Biochemist: The target is acyl carrier protein from Alphaproteobacteria, which carries growing acyl chains during fatty acid synthesis.

Its sequence is: MSADSETSQEPVAEGAKAAAKPLPSRAVIDETLRSILVDVLGLDADDVETFDRDTGLFGELPELDSMAVAGLLTEIEDRLEIVIEDDEVDGEMLETFGGLMDFIETKTLLD

The starting design, a 64-residue minibinder, is: PPFNYAAVSERTVRKLINILKDMMRRLKLPKKMVEEIEALKEKPREEAAELIAEFFEIIKRAKQ

Predicted structure:
Amino acid sequence: MSADSETSQEPVAEGAKAAAKPLPSRAVIDETLRSILVDVLGLDADDVETFDRDTGLFGELPELDSMAVAGLLTEIEDRLEIVIEDDEVDGEMLETFGGLMDFIETKTLLD
Amino acid sequence: PPFNYAAVSERTVRKLINILKDMMRRLKLPKKMVEEIEALKEKPREEAAELIAEFFEIIKRAKQ
Repeated sequence: MSADSETSQEPVAEGAKAAAKPLPSRAVIDETLRSILVDVLGLDADDVETFDRDTGLFGELPELDSMAVAGLLTEIEDRLEIVIEDDEVDGEMLETFGGLMDFIETKTLLD
Repeated sequence: PPFNYAAVSERTVRKLINILKDMMRRLKLPKKMVEEIEALKEKPREEAAELIAEFFEIIKRAKQ
């Protein structure tokens, strides 16, 4: 007998919702991190725009105290929609802008 | 202030403690101090956050 054209079916991507989020590019991560630094530390956006990989953070920026570190980590999780576990952090990630960028990029790729 | 996760969140406190422990070990500070930081996980979050801030300032000065 005739089977009707069930030609318009798409498999339901059930359980694949976690993989639907697009991965941010390095440029998007960079722009987001600079915005977080401005917002959390109260820095001048023009100054933060000049940061490069070697720009010192912890121990170099007086604005980066314990509360600022906490806010920075929280905003990274919120704005980049990642989870940072407590066993994934160390002091090295806070030493330079480039080090923090490297940490975030690794988290977004391994997520 | 609705979004000061730094003062309240237990997850954030644990991250700060682990950062402090790593920094103290790399600076070769006494093992007893590392144990004191670890013990902060047993304290109320507000009390732990205040002590964490004091240790962060100690480390910042040591790095200068």

Where does it sit on the target?

Structural biologist: On a largely helical surface where the target's nonpolar F58, V69, A70, L73, V89 and L94 lie among acidic residues, including D65, E77, D86, D90, E92 and E95. The binder faces it with helices 1 and 3. All the structures and binding outcomes here come from computation, and none is measured.

Biochemist: Each step mutates the best design so far, which we call the template. What does K60F do?

Structural biologist: The binder's K60, in helix 3, rests against the target's F58. With phenylalanine, the modelled interaction is about as strong, so the template stays. The ring lies against the target's G59, L61 and P62 instead, perhaps trading one contact for others of similar worth.

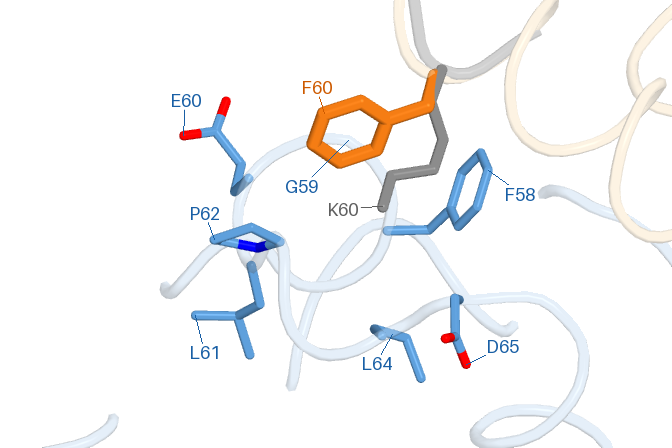
K60F near the target's F58, G59, L61 and P62, with the old side chain gray, the new one orange and target residues blue. Each close-up shows one of several predicted models, with close polar atoms joined by dashes; the discussion ignores those that don't recur across predictions.

Biochemist: And Y5R together with D22K?

Structural biologist: The binder's Y5, in a loop, has no consistent partner. D22, in helix 1, hydrogen-bonds to the target's G91 backbone and sits against the like-charged D90. The modelled interface holds level, and neither mutation is kept. R5 reaches the target's M67, while K22 touches D90 and bonds to the V89 backbone. Removing the repulsion brings no evident gain in this pairing.

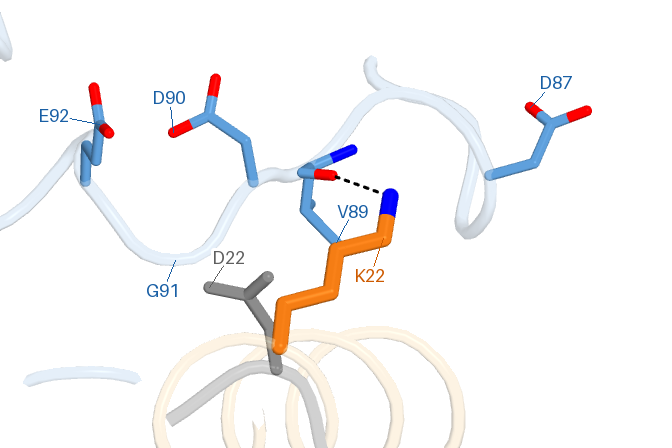
D22K beside the target's V89, D90 and G91.

Biochemist: What about R26Y with F56D?

Structural biologist: R26, in the binder's helix 1, touches the target's G91 and forms a salt bridge with E95. F56, in helix 3, nestles against the target's F58, S66 and V69. The modelled interaction gets far weaker, and both are dropped. The binder shifts, Y26 hydrogen-bonds to E95, and D56 bonds to S66 beside the target's D65. Replacing a nonpolar ring with an acid next to another acid is probably costly, though this step cannot separate the two mutations.

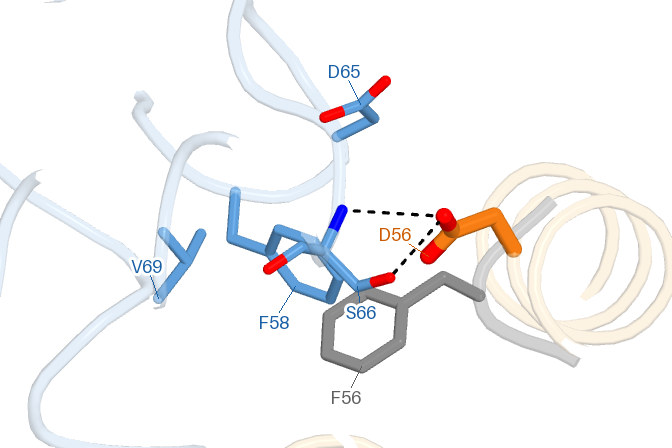
F56D among the target's F58, D65, S66 and V69.

Biochemist: How does N18E fare?

Structural biologist: N18, in the binder's helix 1, hydrogen-bonds to the backbone of the target's D86. The modelled interface improves, and N18E enters the template. E18 lies against D86 without that bond, and the binder's K15 gains contact with the target's E85. These contacts do not readily explain why an acid is favored beside D86.

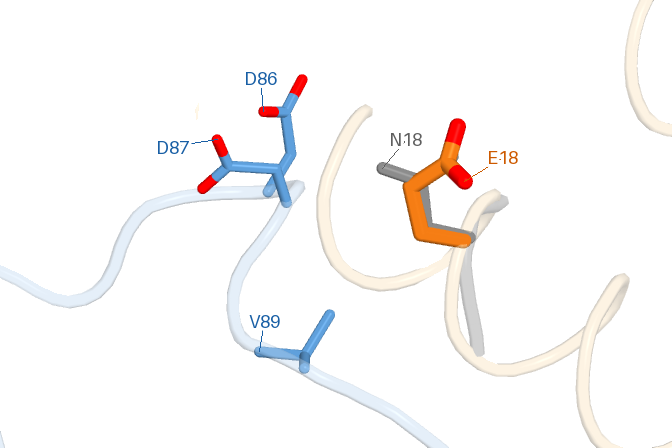
N18E with the target's D86, D87 and V89.

Biochemist: What happens with F3P?

Structural biologist: F3, in the binder's opening loop, leans on the target's M67. The modelled interaction gets stronger, so F3P is carried forward too. Proline only grazes M67, and the binder's K15 loses its E85 contact. Proline may help by restricting the loop, but the contacts themselves offer no explanation.

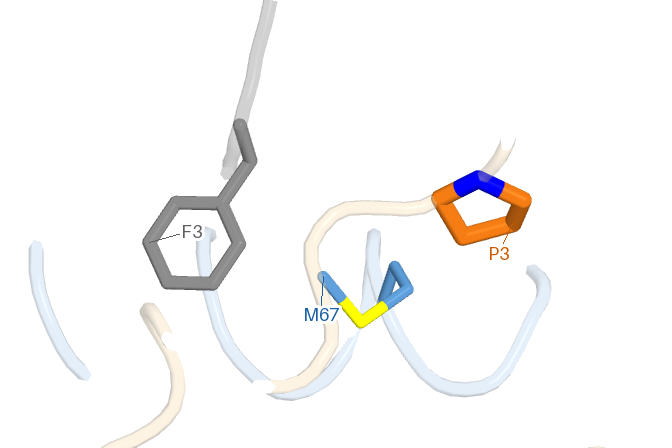
F3P near the target's M67, with the old binder laid onto the new pose.

Biochemist: And I19N?

Structural biologist: The binder's I19, in helix 1, fits against the target's V89 and L94. The modelled interface deteriorates sharply, and the template keeps isoleucine. The variant cannot be placed reliably on the target, so its contacts are unknown. A polar amide probably suits this nonpolar patch poorly, since it would shed water without finding good hydrogen-bond partners.

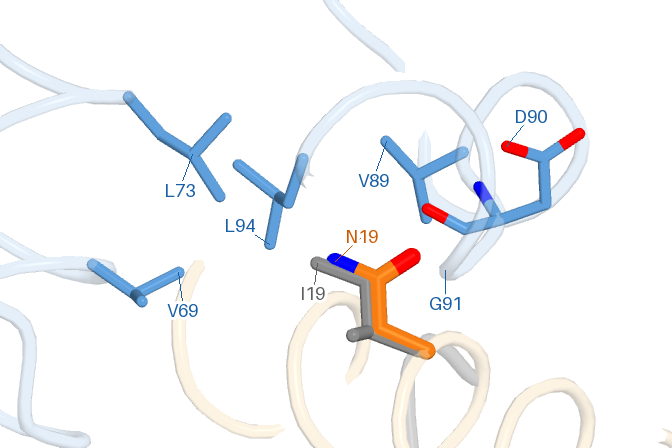
I19N laid onto the earlier design's pose, near the target's V69, L73, V89 and L94.

Biochemist: What does R26K change?

Structural biologist: In the current template, the binder's R26 forms its salt bridge with the target's E92. The modelled interaction is essentially unchanged, and arginine stays. The shorter lysine scarcely reaches E92, which suggests that this bridge contributes little.

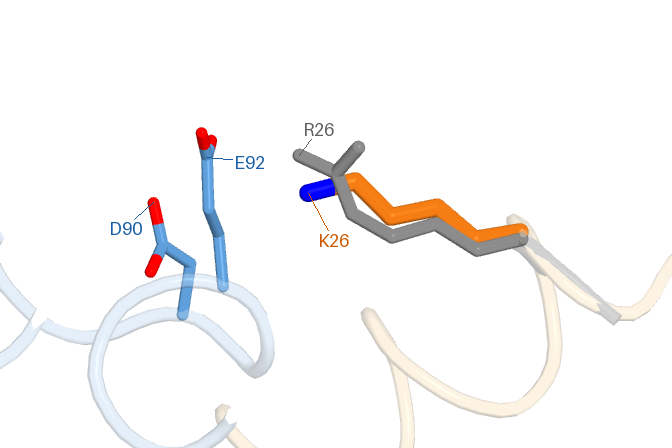
R26K beside the target's D90 and E92.

Biochemist: How about F56N?

Structural biologist: The binder's F56 still meets the target's F58, S66 and V69. Asparagine makes the modelled interaction much weaker and is not kept. It touches F58 and hydrogen-bonds to S66 but misses V69, while the binder's I59, K60 and K63 all lose F58. The ring seems to seat this whole stretch of helix 3.

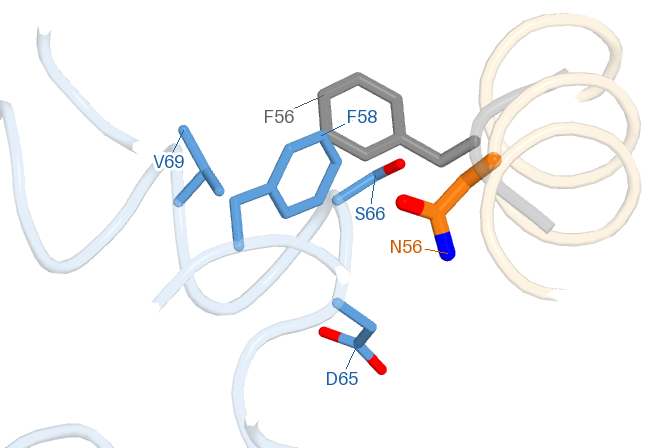
F56N with the target's F58, S66 and V69.

Biochemist: And I59M, along the same helix?

Structural biologist: The binder's I59 touches the target's F58. The modelled interface is comparable, leaving the template as it is. Methionine keeps that contact, so it apparently does the same nonpolar job.

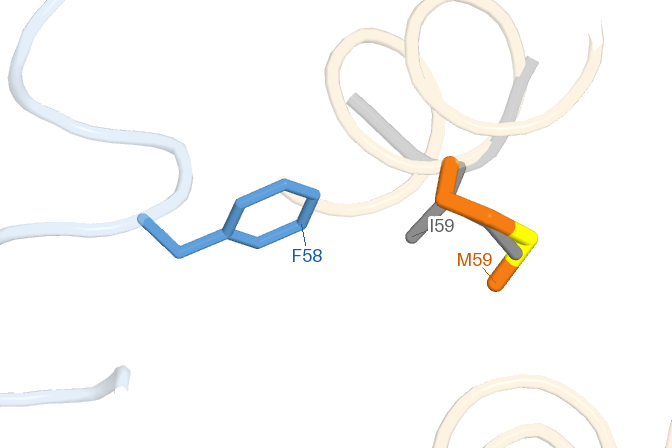
I59M next to the target's F58.

Biochemist: What comes of K15Y with K60H?

Structural biologist: K15, in the binder's helix 1, lies along the target's L73, I84 and D86, forms a salt bridge with E77 and hydrogen-bonds to the I84 backbone. The binder's K60 rests on F58. There is a large deterioration in the modelled interface, and the pair is set aside. Y15 keeps those neighbors and adds V89, but offers E77 only a hydrogen bond. H60 moves to the target's G59 and L64 backbone. Losing positive charge against an acidic surface may be the cost, and either mutation could contribute.

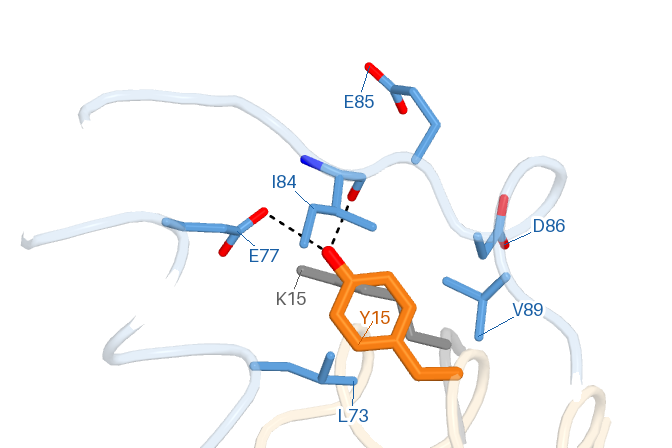
K15Y among the target's L73, E77, I84, D86 and V89.

Biochemist: What about F56L?

Structural biologist: This again replaces the binder's ring against the target's F58, S66 and V69. The modelled interaction gets weaker, though less drastically than with asparagine, and F56 stays. Leucine touches F58, D65 and S66 but not V69. Nonpolar character seems to help, with the ring's reach and shape mattering as well.

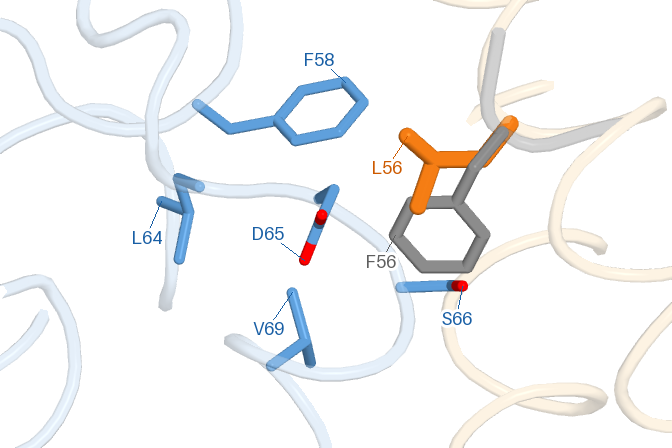
F56L near the target's F58, D65, S66 and V69.

Biochemist: How does T12Y turn out?

Structural biologist: T12, in the binder's helix 1, sits against the target's small A70. The modelled interface deteriorates, so threonine remains. Tyrosine extends to the target's L73 and T74 and hydrogen-bonds to E77. Meanwhile the binder's K15 switches its salt bridge from E77 to D86, its L16 loses A70, and its R14 loses D86. The bulky ring probably makes its contacts at its neighbors' expense.

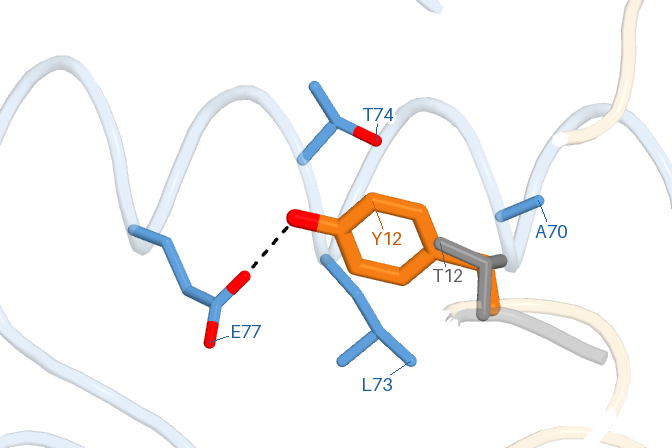
T12Y with the target's A70, L73, T74 and E77.

Biochemist: And K15L combined with M23F?

Structural biologist: The binder's K15 holds the target's E77 and I84 backbone, while M23, also in helix 1, touches the target's F58 and G91. Together they make the modelled interaction weaker, and neither is adopted. F23 keeps both contacts. L15 still lies against L73 and I84 but can form neither the salt bridge nor the hydrogen bond, a plausible cause that this step alone cannot isolate.

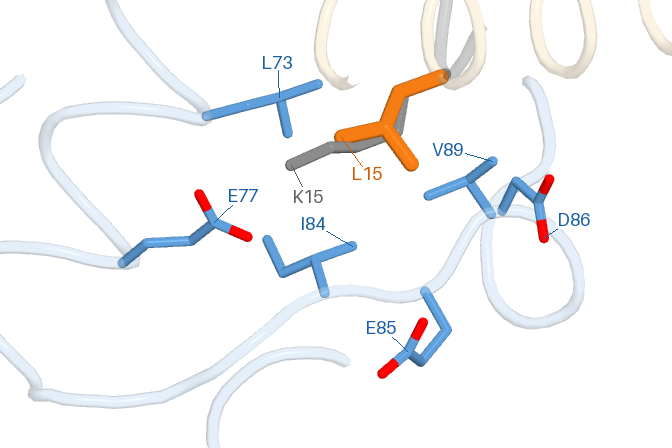
K15L among the target's L73, E77, I84, E85 and V89.

Biochemist: What do I37V and I59V do together?

Structural biologist: I37, in the binder's helix 2, makes no lasting contact with the target, and I59 leans on the target's F58. The modelled interaction gets stronger, and both join the template. V37 likewise has no partner, and V59 still touches F58. Smaller side chains might let the helices settle differently, but the contacts reveal neither the cause nor which mutation matters.

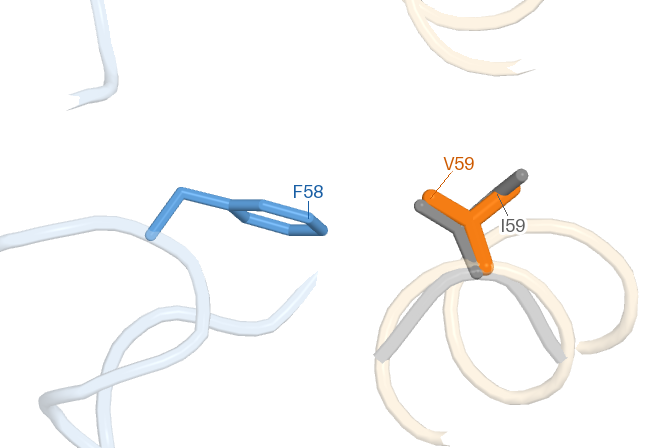
I59V beside the target's F58.

Biochemist: How about R11K?

Structural biologist: R11, in the binder's helix 1, pairs with the target's E77 and hydrogen-bonds to the I84 backbone. The modelled interaction stays much the same, and so R11 is retained. Lysine holds neither contact, so they appear dispensable, perhaps because the binder's K15 engages the same partners.

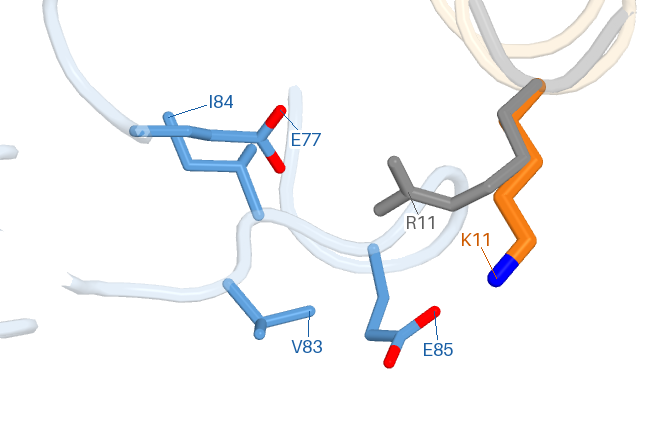
R11K near the target's E77 and I84.

Biochemist: What happens with M23W?

Structural biologist: The binder's M23 now touches the target's F58, G91 and L94. The modelled interface neither improves nor deteriorates appreciably, and the template stands. Tryptophan keeps these partners and bonds to the G91 backbone, while the binder's K60 loses a hydrogen bond to the target's P62 backbone. Gain and loss may cancel.

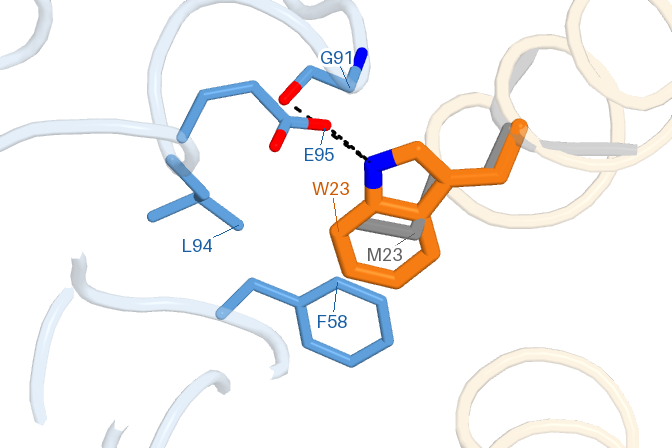
M23W with the target's F58, G91 and L94.

Biochemist: And M23F by itself?

Structural biologist: The binder's methionine starts from those same contacts. Again the modelled interaction is about level, and M23 stays. Phenylalanine keeps F58 and G91 but not L94, and the bond from K60 to P62 is lost. This tolerance points to K15L as the likely liability in the earlier pair, although the template has since changed.

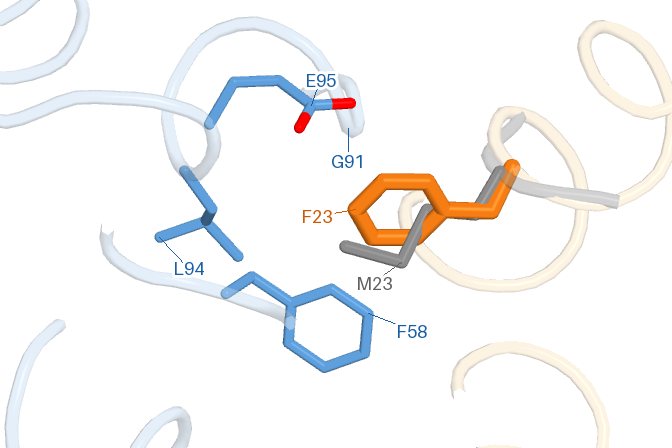
M23F with the target's F58, G91 and L94.

Biochemist: Which design comes out best overall?

Structural biologist: The one carrying F3P, N18E, I37V and I59V. Its modelled interaction is far stronger than the starting design's, and its interface is predicted with confidence.

Its sequence is: PPPNYAAVSERTVRKLIEILKDMMRRLKLPKKMVEEVEALKEKPREEAAELIAEFFEIVKRAKQ

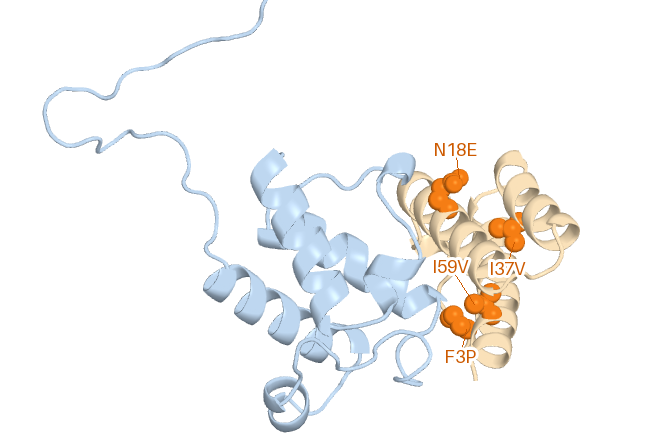
The whole final complex, with the target pale blue, the binder pale orange and side chains that differ from the start as orange spheres.

Biochemist: So what does this target want from a binder?

Structural biologist: The predictions favor a nonpolar core with a well-placed positive charge beside it. On the binder, that means phenylalanine at 56 against the target's F58 and V69, a nonpolar side chain such as isoleucine at 19 against V89 and L94, and a compact residue at 12 facing A70. Lysine at 15, reaching the target's E77 and I84 backbone, also appears important, though that evidence comes from paired mutations.

They also favor proline at binder position 3, glutamate at 18, and valines at 37 and 59 taken together, for reasons the contacts leave open. There is latitude elsewhere: 11 and 26 accept lysine, 23 accepts large aromatic rings, and 60 accepts phenylalanine. What they disfavor is a polar residue at 19 or 56, a smaller nonpolar one at 56, a bulky ring at 12 and, probably, an uncharged residue at 15.